Designing a nanobody against a bacterial TrmH family RNA methyltransferase

A surface that mixes nonpolar and charged side chains poses a chemical problem: a binder must cover the oily parts without stripping water from polar groups it cannot pair with. This site on a bacterial TrmH family RNA methyltransferase is such a surface, assembled from strands, helices and loops. All structures here were predicted, and every effect on binding was computed from them rather than measured.

Target sequence: MELRSFLELNEGMALRFIVDCLQAVEMNWSFEDKRAESLSILIEVLTWAGLHRSEKVRELTTLPQRIPADPSYHQYMTLVAPIERAFGRGVTDPDILARSSDRDEAIGQVLPLVLVVDNLRSAFNVGSIFRISECFGVSHLYLCGYTATPEQDKLKKASMGTDSLQAWSWEPHSKDVLAKLKADGYRIYALETSEQAKNIQQFKFPKEPTALVFGNERFGIENNLMELCDGVLEIPCQGRKNSLNVAVSLGIACYEWRSQYLT

Starting nanobody: QVQLQESGGGLVQAGGSLRLSCAASGTLFSVYAMGWYRQAPGKQREWVAGISSFDRTKYADFVKGRFTISRDNAKNTVFLQMNSLKPEDTAVYYCNRQKNWSGGALDPWGKGTQVTVSS

The predicted pose of the binder on its target:
Amino acid sequence: MELRSFLELNEGMALRFIVDCLQAVEMNWSFEDKRAESLSILIEVLTWAGLHRSEKVRELTTLPQRIPADPSYHQYMTLVAPIERAFGRGVTDPDILARSSDRDEAIGQVLPLVLVVDNLRSAFNVGSIFRISECFGVSHLYLCGYTATPEQDKLKKASMGTDSLQAWSWEPHSKDVLAKLKADGYRIYALETSEQAKNIQQFKFPKEPTALVFGNERFGIENNLMELCDGVLEIPCQGRKNSLNVAVSLGIACYEWRSQYLT
Amino acid sequence: QVQLQESGGGLVQAGGSLRLSCAASGTLFSVYAMGWYRQAPGKQREWVAGISSFDRTKYADFVKGRFTISRDNAKNTVFLQMNSLKPEDTAVYYCNRQKNWSGGALDPWGKGTQVTVSS
Repeated sequence: MELRSFLELNEGMALRFIVDCLQAVEMNWSFEDKRAESLSILIEVLTWAGLHRSEKVRELTTLPQRIPADPSYHQYMTLVAPIERAFGRGVTDPDILARSSDRDEAIGQVLPLVLVVDNLRSAFNVGSIFRISECFGVSHLYLCGYTATPEQDKLKKASMGTDSLQAWSWEPHSKDVLAKLKADGYRIYALETSEQAKNIQQFKFPKEPTALVFGNERFGIENNLMELCDGVLEIPCQGRKNSLNVAVSLGIACYEWRSQYLT
Repeated sequence: QVQLQESGGGLVQAGGSLRLSCAASGTLFSVYAMGWYRQAPGKQREWVAGISSFDRTKYADFVKGRFTISRDNAKNTVFLQMNSLKPEDTAVYYCNRQKNWSGGALDPWGKGTQVTVSS
């Protein structure tokens, strides 16, 4: 990109180009030579920004003066992350958490734990559930009803590639899935806050194949589905909020179940 | 860990039929999606067919209409009925647990079972 071409960009395109330069520095941070090159390009583009017709673009020309001479990653991101958010482009968790240090193969066995996702609204939460499932050796995910499946990009990004590692299937009705699991000898527990719920920390799981069921973020699990459950479990909250995010709750439940199963 | 054993291969003339079996061990078979794959000499392994725990099936285009995948959860077994066999179907056939009914093998490969179709 040359100065002349940059100055011809409208406000939106010029800001996008600057944000791309900011992100290139972050992406290259672990490689000293590439970091230095990306930083040099960024500073040059920010100098050009002072000549742009847009006031919002021109305001960014002062940013180089605020960057220390040899900044730490923390110092750089303290200045840059708010700018990226302000212009409508943030780095997602998959972009930040991508790691080359992942194992080639899982180190543990697949466990007799099945998850049934009953009409979850958030594709991001479903993606998080894939990560949790792969991490804890969950044998299968049933995605039911309008629950997002791995065909959605937002789910794929949130799953960090675990949608390619974790076994799953889609079924239109959670009730049919629970009926099958019950016929197959699974113990079935709903994760939900209610008066009848038992504190998961005090509950003793049988050492048997187990299914955990959780539903919509706002409306929970319907009564006809609850009738197929062997119990209802909750993670008690001591604050003013009475529940956690569904994926966080599932992670705690999977950890507790696995801890008991393996001891 | 699922242990899988393929069987039922053999030598057959073109136009003939074979039924392959895949015996699985363990208590988790009934929730798994299962599939068949094949590898001819000098070629890459390719997906043939898959079946979900609710008997949803899918087939590769090259075998559609000639092969039928099925399962018997009581016996922990998956089958591949192969009809109208062609010399091009000659390969070692493998079964595997799959990510879903559309493919995506998850486990180490077994020894497979040889299918040879003579012209």

Residues are numbered sequentially along each chain, without an antibody numbering scheme.

1. The first design changed V to I at position 31 and Q to D at position 98. In CDR1, V31 had rested against target V114, H140 and Y186, with a backbone hydrogen bond to H140; in CDR3, Q98 had grazed target A167. The predicted binding verdict: worsened. I31 lost V114 and the hydrogen bond, and D98 found no lasting partner. Extra bulk may have displaced CDR1, although the new charge could also have contributed.

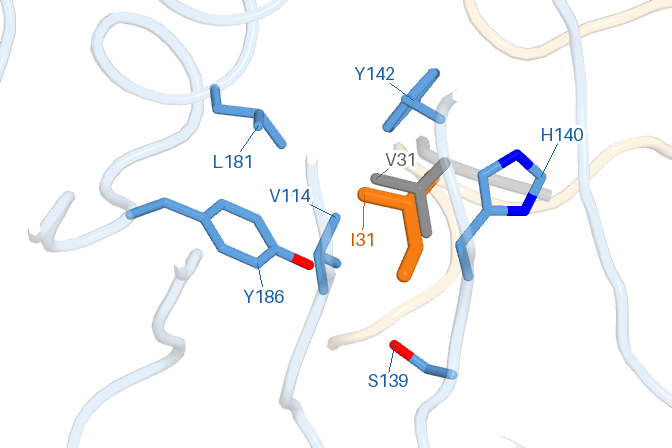
V to I at position 31 near target V114, H140 and Y186, with the old side chain gray, the new one orange and target residues blue. Only one of the repeated predictions is pictured each time, with dashes for its possible hydrogen bonds; the description keeps to bonds found in a majority of the models.

2. L to I at position 106 altered a CDR3 residue lying against target L165 and A167. If tested, this design should come out about level with the starting nanobody, which was retained. I106 only brushed A167, but binder Y32 gained contact with A167 and a hydrogen bond to the target's S139 backbone, while binder K99 reached L165. These gains may have offset the loss.

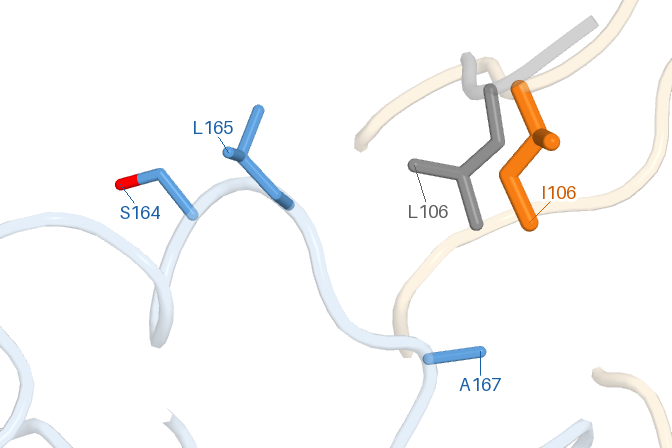
L to I at position 106, beside target S164, L165 and A167.

3. L to P at position 28 came with S to R at position 30, both in CDR1. L28 had touched target P112, and S30 had hydrogen-bonded to target D184 and, through its backbone, to K180. The variant's predicted affinity decreased sharply, and it could not be placed reliably on the target. Proline may have distorted the loop, or arginine may have crowded it.

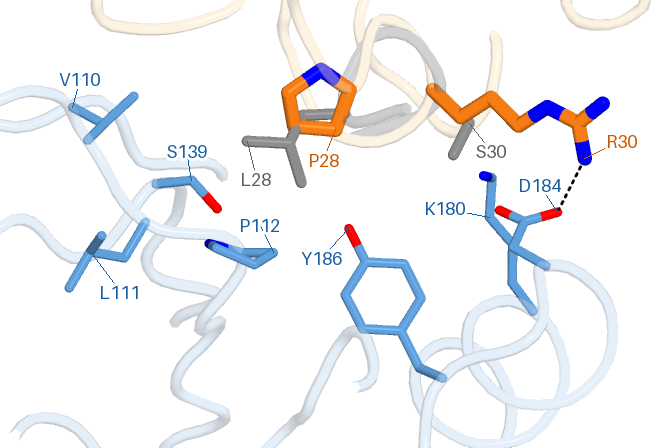
L to P at position 28 and S to R at position 30, near target P112, K180 and D184.

4. In CDR3, N to M at position 100 accompanied L to F at position 106. N100 had leaned on target W168, and L106 on target L165 and A167. The computed verdict was weaker binding. M100 moved to target S169 and F106 lay against Q166 and A167. Binder L28 gained target S139, but binder K99 lost its contact with S164 and its backbone hydrogen bond with W168. The larger side chains plausibly pulled CDR3 away from that target strand.

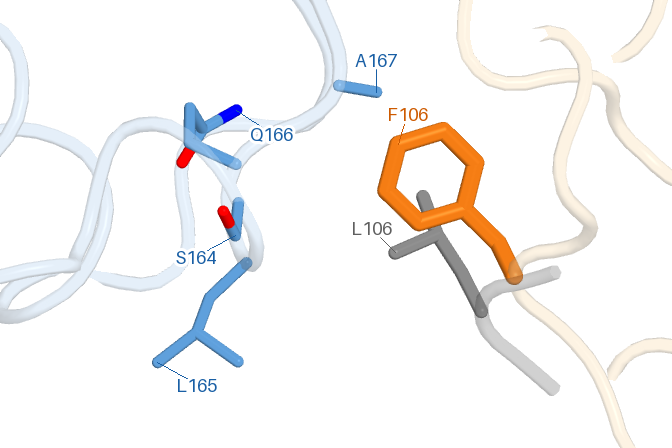
L to F at position 106, beside target L165, Q166 and A167.

5. F to I at position 54 was paired with L to I at position 106. F54, in CDR2, had nestled among target Y142, E171, D176, V177 and K180, while L106 had met target L165 and A167. In a test, this design should fall far behind the best design so far. No dependable binding arrangement emerged. Because the mutation at 106 was neutral alone, losing the aromatic ring was the likelier cause.

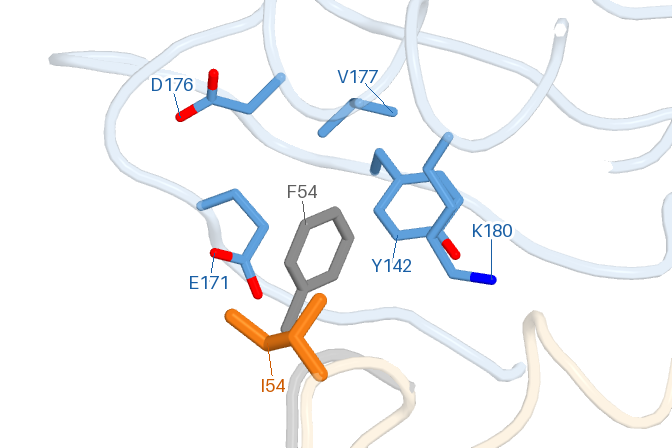
F to I at position 54, laid onto the earlier design's pose among target Y142, V177 and K180.

6. V to Y at position 31 and Y to Q at position 32 changed neighboring CDR1 residues. V31 had contacted target V114, H140 and Y186, and Y32 had contacted target S139. Modelled affinity dropped steeply, leaving the nanobody's placement uncertain. Tyrosine may have been too large for valine's space, consistent with the isoleucine design, though neither design isolated position 31.

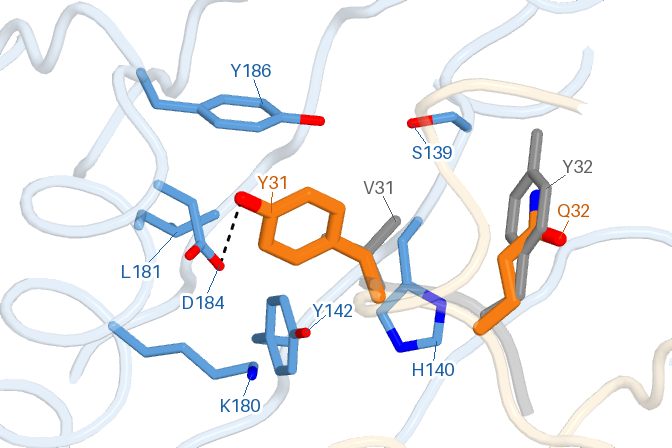
V to Y at position 31 and Y to Q at position 32, near target S139, H140 and Y186.

7. T to V at position 27 was combined with K to V at position 99. T27 had skimmed target Y186; K99 had touched target S164 and formed a backbone-to-backbone hydrogen bond with W168. The predicted binding verdict: improved, making this the best design so far, with both mutations carried forward. V99 kept both interactions, V27 had no steady partner, and binder L28 gained target S139. Valine favors an extended backbone and may have steadied the pairing with W168, but neither mutation could be credited alone.

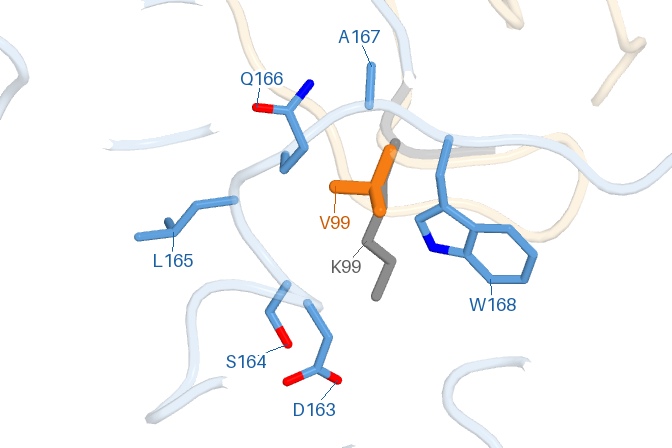
K to V at position 99, beside target S164 and W168.

8. F to Y at position 54 and L to V at position 106 modified the ring held between target Y142 and K180 and the leucine against target L165 and A167. If tested, this design should trail the best design so far by a wide margin. The model gave no trustworthy complex, so the added hydroxyl, the shortened side chain or both could have been responsible.

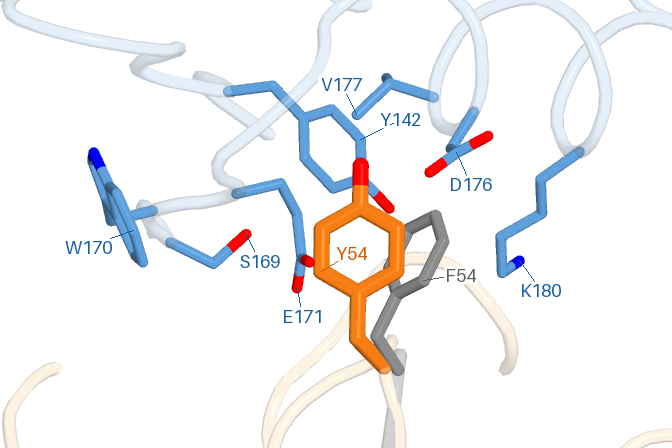
F to Y at position 54, superimposed on the earlier design's pose near target Y142, E171 and K180.

9. F to Y at position 54 was then made alone, on the ring that contacted target Y142, E171, D176, V177 and K180. Predicted affinity decreased greatly, again without a reliable placement. One hydroxyl was therefore enough to do the damage, perhaps because this pocket between strands and helix offered it neither room nor a well-placed hydrogen-bond partner.

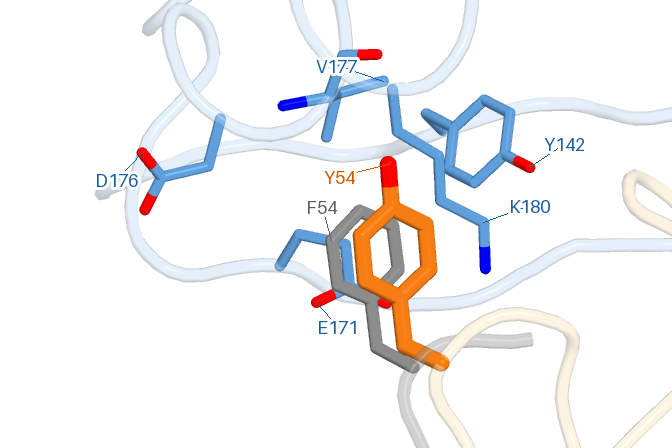
F to Y at position 54, among target Y142, E171, D176, V177 and K180.

10. R to Y at position 56 came with V to W at position 99. R56, in CDR2, had formed a salt bridge with target E171, and V99 had engaged target S164 and W168. The computed verdict was much weaker binding. No credible bound structure was found. Tyrosine could not supply the positive charge, and tryptophan may have crowded the backbone pairing.

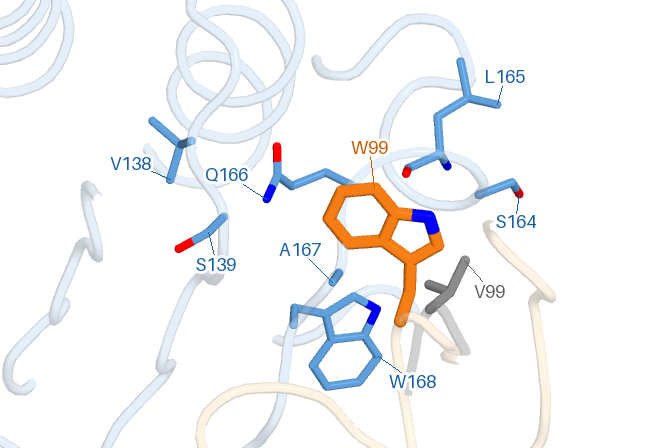
V to W at position 99, laid onto the earlier design's pose near target S164, A167 and W168.

11. R to L at position 56 replaced only the salt-bridge partner of target E171. This design would be expected to finish far behind the best design so far. L56 made no persistent contact with the target. A shorter, uncharged side chain had little to offer glutamate, suggesting that the charge pair was an important anchor.

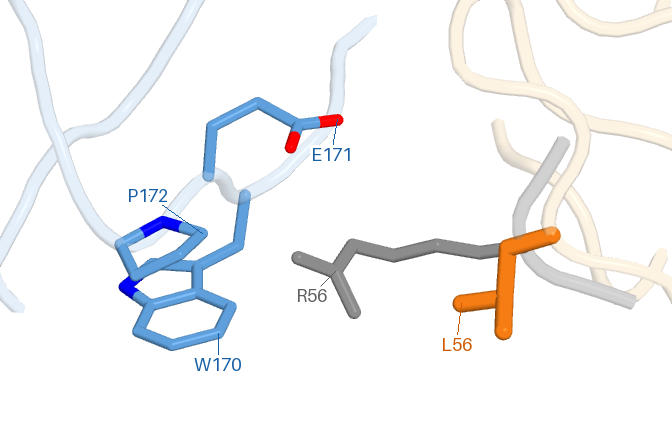
R to L at position 56, near target W170, E171 and P172.

12. R to Y at position 56 was joined by V to K at position 99, restoring the original lysine. R56 had paired with target E171, and V99 had met target S164 and W168. Computed affinity fell heavily, and the binding geometry was unresolved. Since lysine had been accommodated in the starting nanobody, the missing arginine probably explained most of the fall.

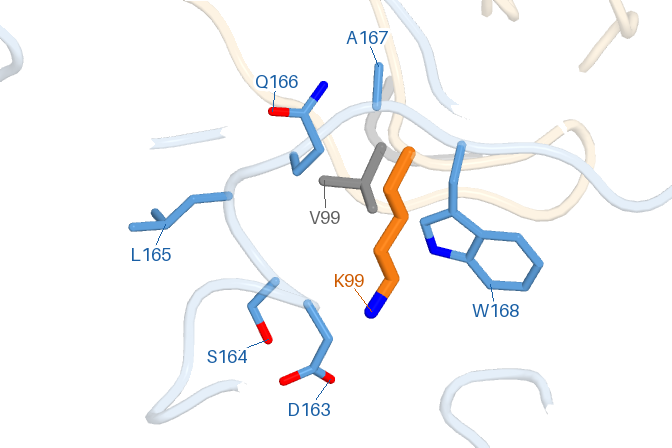
V to K at position 99, beside target D163, S164 and W168.

13. S to R at position 30 accompanied N to Y at position 100. S30 had hydrogen-bonded to target K180 and D184, and N100 had rested on target W168. The predicted binding verdict: worsened. R30 kept the backbone bond and formed a salt bridge with D184, while Y100 stayed on W168, so the contacts did not explain the decline. That arginine fitted here hinted that proline was the greater problem in design 3.

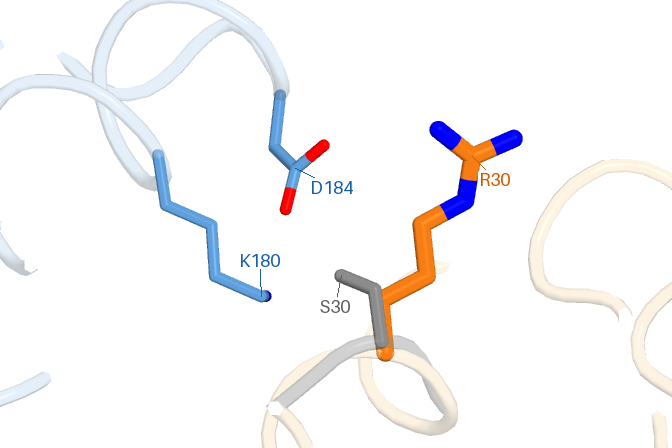
S to R at position 30, facing target K180 and D184.

14. S to T at position 30 added a methyl group to the residue bonded to K180 and D184 on the target helix. If tested, it should roughly match the best design so far, which kept its serine. T30 preserved both hydrogen bonds, presumably because it offered the same hydroxyl on a similarly short side chain.

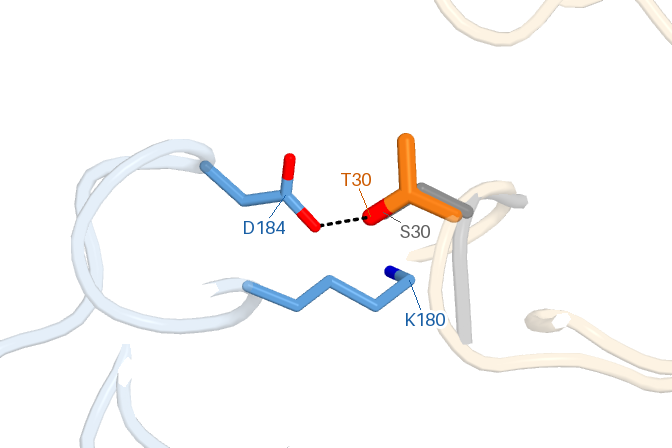
S to T at position 30, facing target K180 and D184.

15. L to A at position 28 trimmed a CDR1 side chain that lay against target P112 and S139. Predicted affinity increased, and the mutation was kept. A28 made only glancing contact with target S139 and Y186. Binder V31 regained contact with target V114, which had lapsed since the start, while binder Y32 lost S139. The smaller residue may have let the loop settle more closely around position 31.

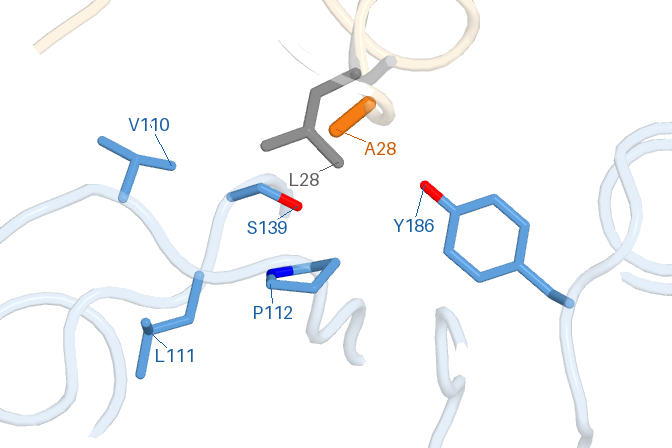
L to A at position 28, near target P112, S139 and Y186.

16. F to Q at position 54 put a flexible amide in place of the ring surrounded by target Y142, E171, D176, V177 and K180. The modelled verdict was far weaker binding, with no convincing docked arrangement. Glutamine probably could not reproduce the flat, nonpolar surface of phenylalanine.

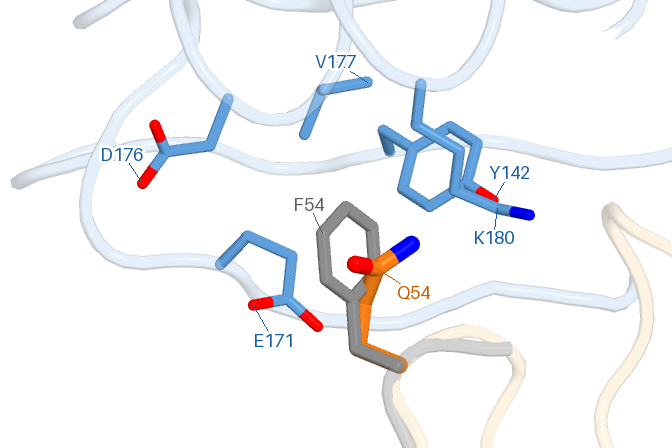
F to Q at position 54, overlaid on the earlier design's pose among target Y142, V177 and K180.

The best design overall was design 15, carrying T to V at position 27, L to A at position 28 and K to V at position 99. It was predicted to bind far better than the starting nanobody, with moderate confidence in the modelled interface. In that complex, binder V27 lay against target P112, which binder L28 had originally covered.

Final nanobody: QVQLQESGGGLVQAGGSLRLSCAASGVAFSVYAMGWYRQAPGKQREWVAGISSFDRTKYADFVKGRFTISRDNAKNTVFLQMNSLKPEDTAVYYCNRQVNWSGGALDPWGKGTQVTVSS

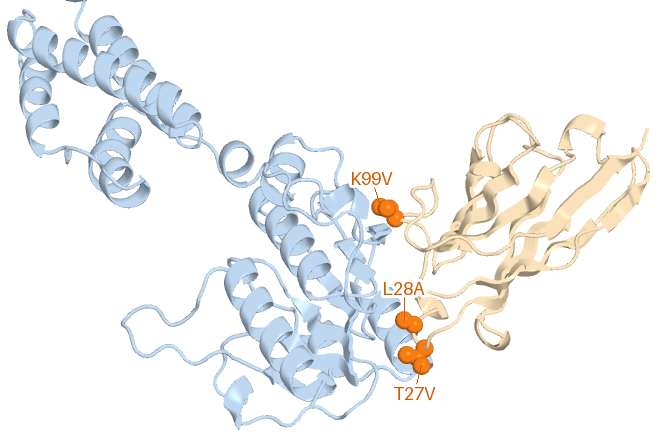
The whole final complex, with the target pale blue, the binder pale orange and side chains that differ from the start as orange spheres.

Against this target, the predictions favored two anchors in the binder's CDR2: phenylalanine at 54, in the pocket lined by target Y142, V177 and K180, and arginine at 56, opposite target E171. Binder S53 also hydrogen-bonded to Y142 but was never varied. In CDR1 they favored a small hydroxyl residue at 30 for target D184, a compact valine at 31 against target V114, H140, Y142 and Y186, and alanine over leucine at 28. In CDR3 they favored keeping the backbone bond from position 99 to target W168, supported by binder N100 and by leucine or isoleucine at 106. The benefit of valine at 99 was seen only together with valine at 27.

The predictions argued most clearly against altering the ring at 54, even by a hydroxyl, or removing the charge at 56. Proline at 28, arginine at 30, tryptophan at 99 and larger residues at 31, 100 and 106 also looked unfavorable, though each was tried only alongside another mutation.